Side-chain substitutions in a minibinder against a 14-3-3 family protein

The surface covered by the binder was a largely helical stretch of leucines and valines, bordered by charged side chains. It belonged to tyrosine 3-monooxygenase/tryptophan 5-monooxygenase activation protein, beta polypeptide like.

Target sequence: MSESSQKELVQKAKLAEQAERYDDMAEAMKAVTEEGEELTNEERNLLSVAYKNVVGARRSSWRVVSSIEQKADSSEGKQARVKEYREKIEKELKDICNDVLVSLVLGVSSYNKNMNKQLCFC

The 86-residue minibinder met this surface mainly through its first and fourth helices.

Starting design: SPSSAAPSAKDLKLFTKAFARAVELIRRALNGEDEDEDFPIEDEDDARLAGMSLREKLRLMRSLGIKNGLLSPTNASLFDILIEMV

Here is the predicted structure of the unmutated complex.
């Protein structure tokens, strides 16, 4: 990966932030972490903003669907569909958890290079 | 000793084990697999981690990361997001 490719990803993340497209922002910043270079302070901030927003959106959706699930009557078909949708959101949150954990470890400073070699299982 | 000195080898080993376990537990949850921990117990670090929930493992990683200069304050705030999610 070139420095030019990294700059393009960071530019994409900044545009996605301005457009309030935080899933795109997180994807761009995830790609930056996968390049293996130590993150700058700006890149660390962009990563944090992106994941904070994608998590917040899923948690907000989870609350709405959970409220619907608790108010649902005894209809088995409706309860099953609402439960399935809540579980889909929970799976997305768990995927995001994994991405955040891996990105944080990969983006840790050069002081931690031996650890990055040992921890890189992706 | 100074908190920002070279990382403790002992702390780095514990961080590494906690990370590997956390990643695997998240993977199992994503796949709907059994969440009961079955990681090998070879030393006292393994025994300590076996007694911790996923959230507690993540808190340990955050603490060790800050102590050893592995995490910036910005990255530590991402750990807080992660801890709230689990």
């Amino acid at each position: 990966m070139s420095e030019s490719s990294q700059k393009e990803l960071v530019q994409k993340a900044k545009l996605a932030e301005q457009a309030e497209r935080y899933d795109d922002m997180a994807e761009a910043m995830k790609a930056v972490t996968e390049e293996g270079e130590e993150l700058t302070n700006e890149e660390r901030n962009l990563l944090s903003v992106a994941y904070k927003n994608v998590v917040g959106a899923r948690r907000s959706s989870w609350r709405v669907v959970s409220s619907i699930e608790q108010k649902a009557d005894s209809s088995e078909g409706k309860q099953a569909r609402v439960k399935e949708y809540r579980e889909k959101i929970e799976k997305e949150l768990k995927d995001i958890c994994n991405d955040v954990l891996v990105s944080l470890v990969l983006g840790v400073s050069s002081y931690n290079k031996n650890m990055n070699k040992q921890l890189c299982f992706c | 000793s100074p908190s920002s000195a070279a990382p403790s080898a002992k702390d780095l080993k514990l961080f590494t084990k906690a990370f590997a376990r956390a990643v695997e537990l998240i993977r199992r949850a994503l796949n709907g697999e059994d969440e009961d921990e079955d990681f090998p117990i070879e030393d006292e670090d393994d025994a300590r981690l076996a007694g911790m929930s996923l959230r507690e493992k993540l808190r340990l990683m955050r603490s060790l990361g800050i102590k050893n200069g592995l995490l910036s304050p910005t990255n530590a705030s991402l750990f807080d997001i992660l801890i709230e999610m689990v």

All structures and effects were computed rather than measured, with each outcome resting on a model's assessment of the predicted interface. Each trial made one substitution in the parent sequence, meaning the best binder design up to that point.

The first trial made L30→D in helix 1, where the leucine rested against target K94 and D95. The substitution was predicted to leave the binder holding the target far less tightly. The variant could not be placed reliably. A short, charged aspartate probably could not replace leucine's nonpolar packing.

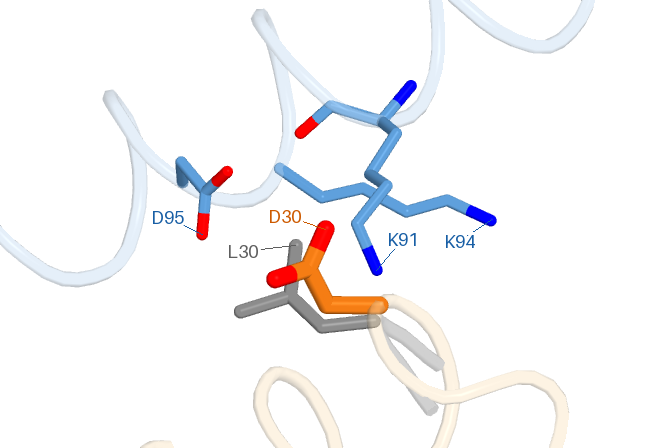
L30→D laid onto the earlier pose, with the old side chain gray, the new one orange, and target K91, K94 and D95 blue. In every panel, a dashed line is a polar contact in that particular model; a bond that most other predictions lack is treated as absent in the text.

In helix 4, I81→V shortened a side chain that touched target K52 and V55. Its modelled effect was to reduce binding. No dependable pose emerged, so it could only be inferred that isoleucine's extra carbon helped it reach the target.

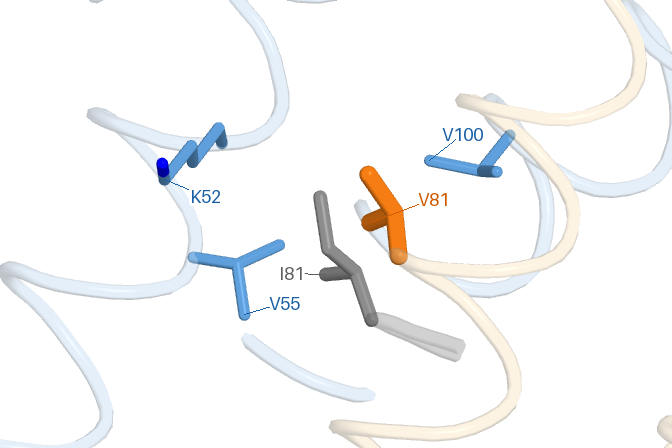
I81→V with target K52, V55 and V100.

L30→E put a longer acid in place of the leucine beside target K94 and D95. This binder was expected to be much looser than the parent sequence, and its placement was uncertain. With both acids faring badly, the likely trouble was lost hydrophobic contact or repulsion from target D95, rather than length.

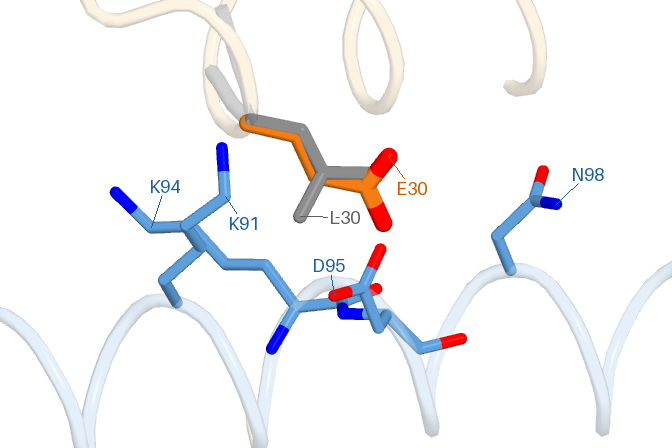
L30→E laid onto the earlier pose, with target K91, K94, D95 and N98.

F79→V replaced a helix 4 ring that lay against target L104. The prediction was a far better binder, and it became the parent sequence. Valine kept that contact, while binder F19, V23 and L30 gained contacts with target L104, V105 and C97, respectively. Binder M85 lost target I96. Removing the bulky ring may have let helix 1 settle more closely onto the hydrophobic surface.

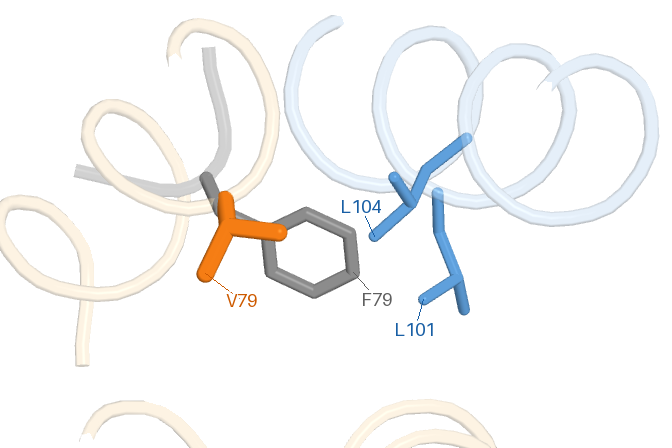
F79→V with target L101 and L104.

Near the start of helix 4, T74→N changed a threonine that leaned on target R44. The substitution was predicted to loosen the binder's hold. Asparagine nevertheless touched target R44 and N45 and hydrogen-bonded to the backbone of target N41, so the contacts did not explain the decline.

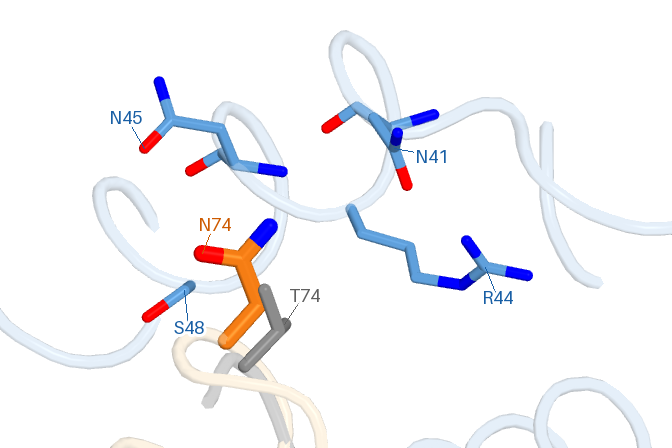
T74→N with target N41, R44, N45 and S48.

S77→V altered a helix 4 serine that only grazed target S48 and K52. Its computed effect was to improve binding, and it joined F79→V in the parent sequence. Valine packed against target R44, L47 and S48, probably supplying nonpolar surface that serine lacked. Nearby, binder S72 gained a hydrogen bond to target E38, and binder P73 met target E38 and R44. Binder T74 left target R44, and binder I81 left target K52 and V55, suggesting that the helix had shifted.

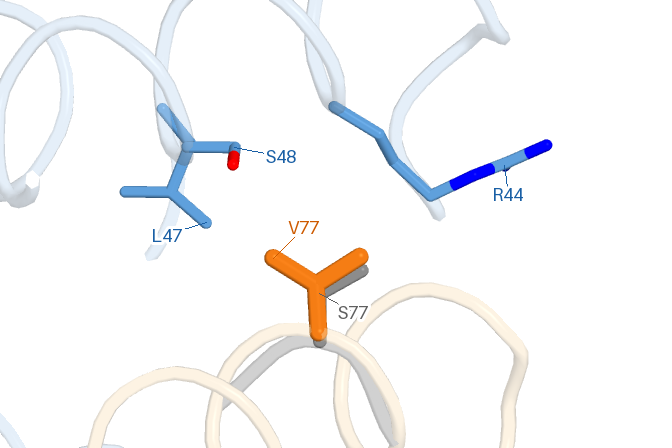
S77→V with target R44, L47 and S48, the old binder laid onto the new pose.

T74→Y replaced a threonine that now hydrogen-bonded to target E38 and to the backbone of target L39, against which it also packed. The variant was expected to bind more loosely than the parent sequence. Tyrosine touched target T33, L39 and L47 but made none of those bonds, and binder S72 and P73 lost target E38. Binder M85 gained target L93 but lost a backbone bond to target R59. Since asparagine had also fared worse, compact threonine seemed to suit this end of the helix.

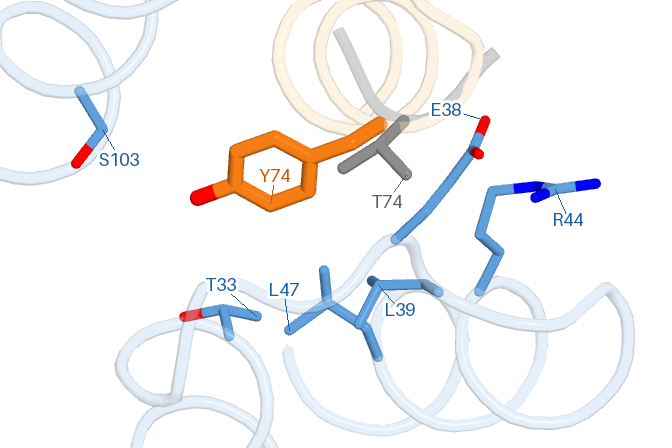
T74→Y with target T33, E38, L39, R44, L47 and S103.

E84→Q neutralized a helix 4 residue whose backbone hydrogen-bonded to target R59. The prediction was a binder on par with the parent sequence, which stayed unchanged, as it did after any tie. Glutamine kept the bond, and binder P7 and L70 picked up target K117. A bond made through the backbone presumably had little need of the side chain's charge.

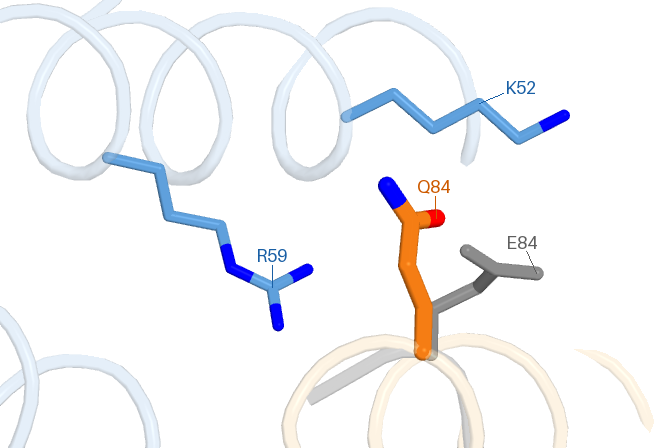
E84→Q with target K52 and R59.

In helix 1, F19→V removed a ring that contacted target L104, V105, V108 and F121. The binder was predicted to hold about as tightly as before. Of those partners valine kept only F121, and binder N75 lost target L104. The ring apparently contributed less than its broad contact suggested.

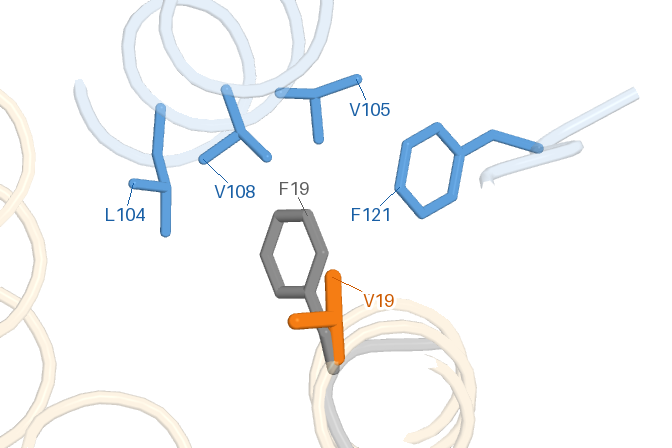
F19→V with target L104, V105, V108 and F121.

G69→Y added a large side chain at a loop glycine that brushed target Y111 and N112. In the model, it did essentially nothing to binding. Tyrosine likewise only skimmed those residues, probably burying little of its ring. Binder N75 lost its contact with target L104 and its hydrogen bond to the backbone of target G107, at no evident cost.

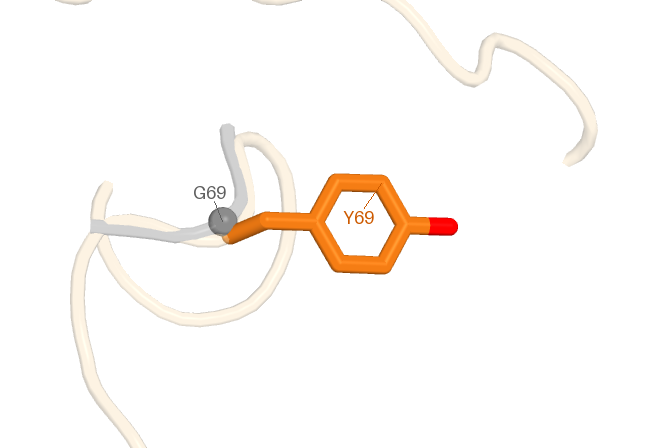
G69→Y, with no target residue near enough to draw.

P7→F exchanged a loop proline that had no lasting target contact in the parent sequence. Expected affinity remained about level. Phenylalanine found no stable partner either, which suggested that hydrophobic bulk was of little use without a surface to rest on.

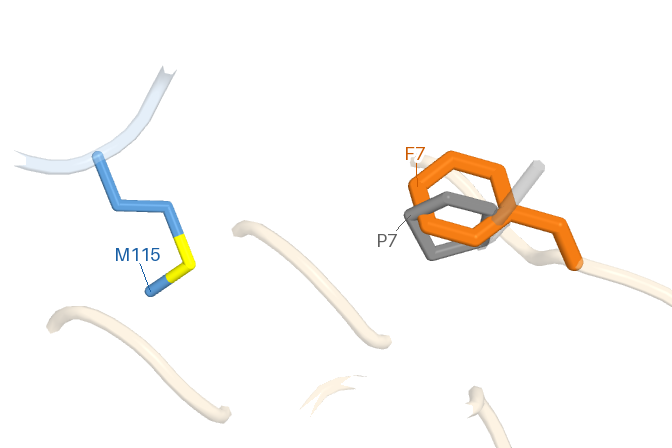
P7→F with target M115.

E33→D shortened an acidic loop residue that did not consistently reach the target. The prediction was a comparable binder. Aspartate kept the charge and also stayed free of the target, presumably leaving the interface undisturbed.

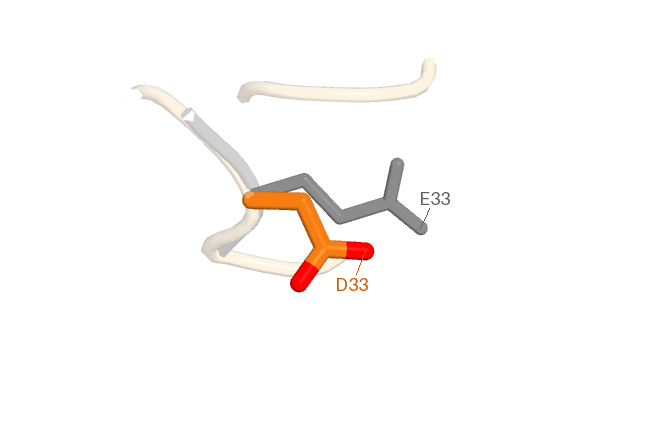
E33→D, with no target residue near enough to draw.

L70→F changed a loop leucine whose backbone hydrogen-bonded to target N112. The substitution was predicted to leave binding about as tight. Phenylalanine gave up that bond and lay against target M115, so one interaction may have offset the other.

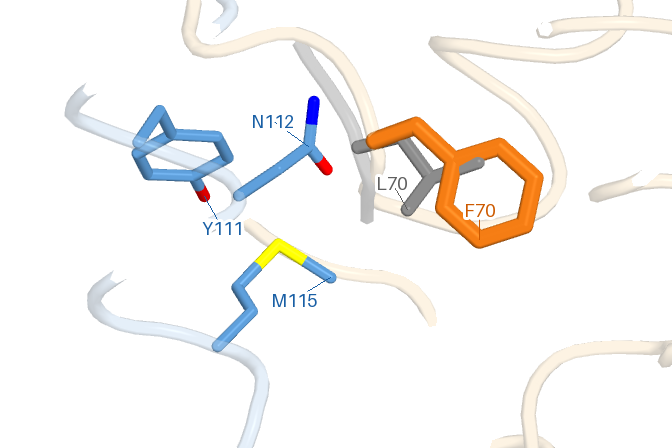
L70→F with target Y111, N112 and M115.

F19→A cut back to a methyl group the side chain that spanned target L104, V105, V108 and F121. The computed effect on binding was negligible. Alanine retained only target F121, while binder L70 gained target K117 and binder N75 lost target L104. Together with the valine result, this implied that position 19 did not need bulk.

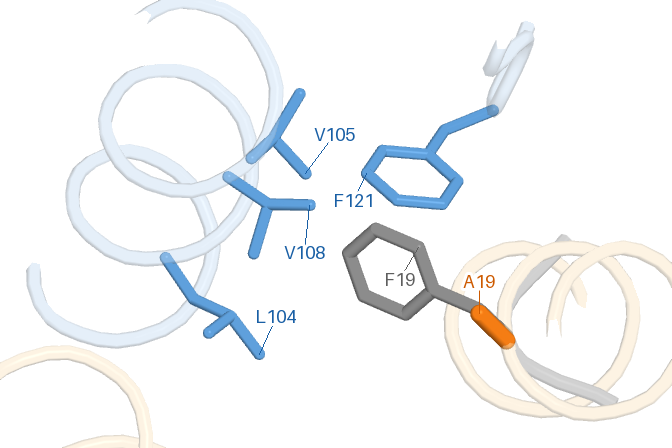
F19→A with target L104, V105, V108 and F121.

L70→R placed a positive charge on the loop residue whose backbone bonded to target N112. The variant was expected to roughly match the parent sequence. Arginine kept the bond and also packed against that residue, while binder N75 lost target L104 and G107. With aliphatic, aromatic and charged residues all tolerated, the side chain at position 70 probably mattered little.

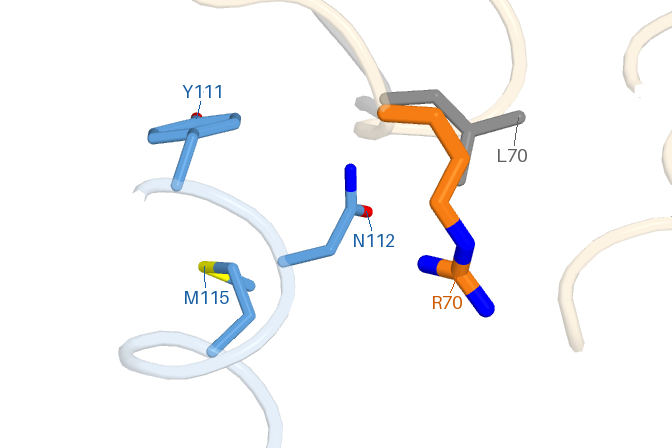
L70→R with target Y111, N112 and M115.

V79→M lengthened the helix 4 side chain resting on target L104. The prediction was a binder about equal to the parent sequence. Methionine kept the contact, binder L78 traded target V100 for L47, and binder L82 lost target L101. A flexible chain could perhaps adapt to a space that the rigid phenylalanine ring had crowded.

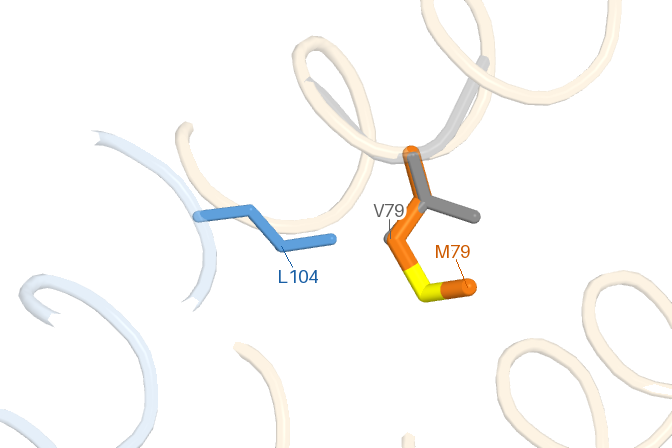
V79→M with target L104.

E24→H replaced a helix 1 glutamate that had no regular partner on the target. The binder was predicted to hold just about as tightly. Histidine formed no persistent contact either, the likely reason for the tie, although binder N75 lost target L104.

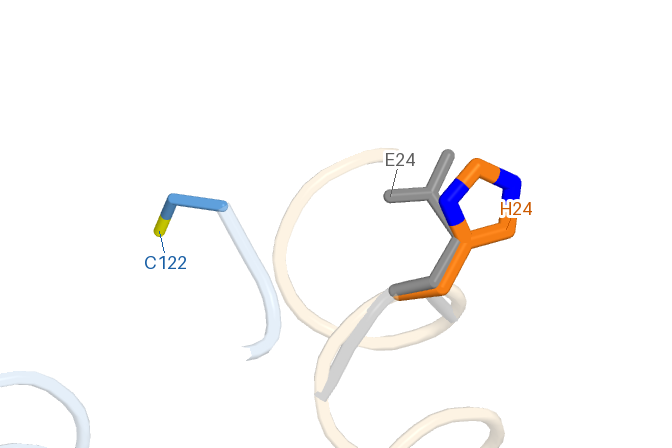
E24→H with target C122.

The best design overall carried F79→V and S77→V. Its interface was modelled with confidence, and it was predicted to bind far better than the starting design.

Final design: SPSSAAPSAKDLKLFTKAFARAVELIRRALNGEDEDEDFPIEDEDDARLAGMSLREKLRLMRSLGIKNGLLSPTNAVLVDILIEMV

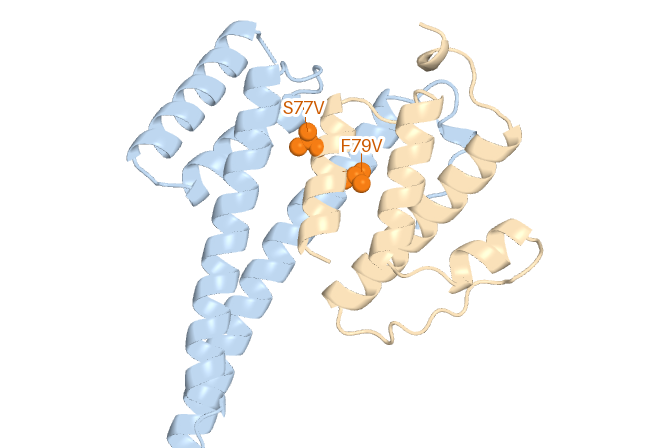
The final complex, with the target pale blue, the binder pale orange and the side chains that differ from the start as orange spheres.

The predictions favored a binder that covered the target's helical surface with aliphatic side chains. On helix 4, that meant valine or methionine rather than phenylalanine at position 79, against target L104, and valine rather than serine at 77, against target R44, L47 and S48. Isoleucine was preferred to valine at 81, though this was tested only in the starting design. On helix 1, leucine was favored at 30, beside target K94. Binder V23, I26, L78, L82 and M85 completed the nonpolar face but were never varied. At the polar edge, the preferred residue at binder position 74 was threonine, hydrogen-bonded to target E38 and L39.

The choices to avoid were an acid at binder position 30, phenylalanine at 79, and asparagine or tyrosine at 74. Binder positions 7, 19, 24, 33, 69, 70 and 84 tolerated the substitutions tried but offered no predicted gain.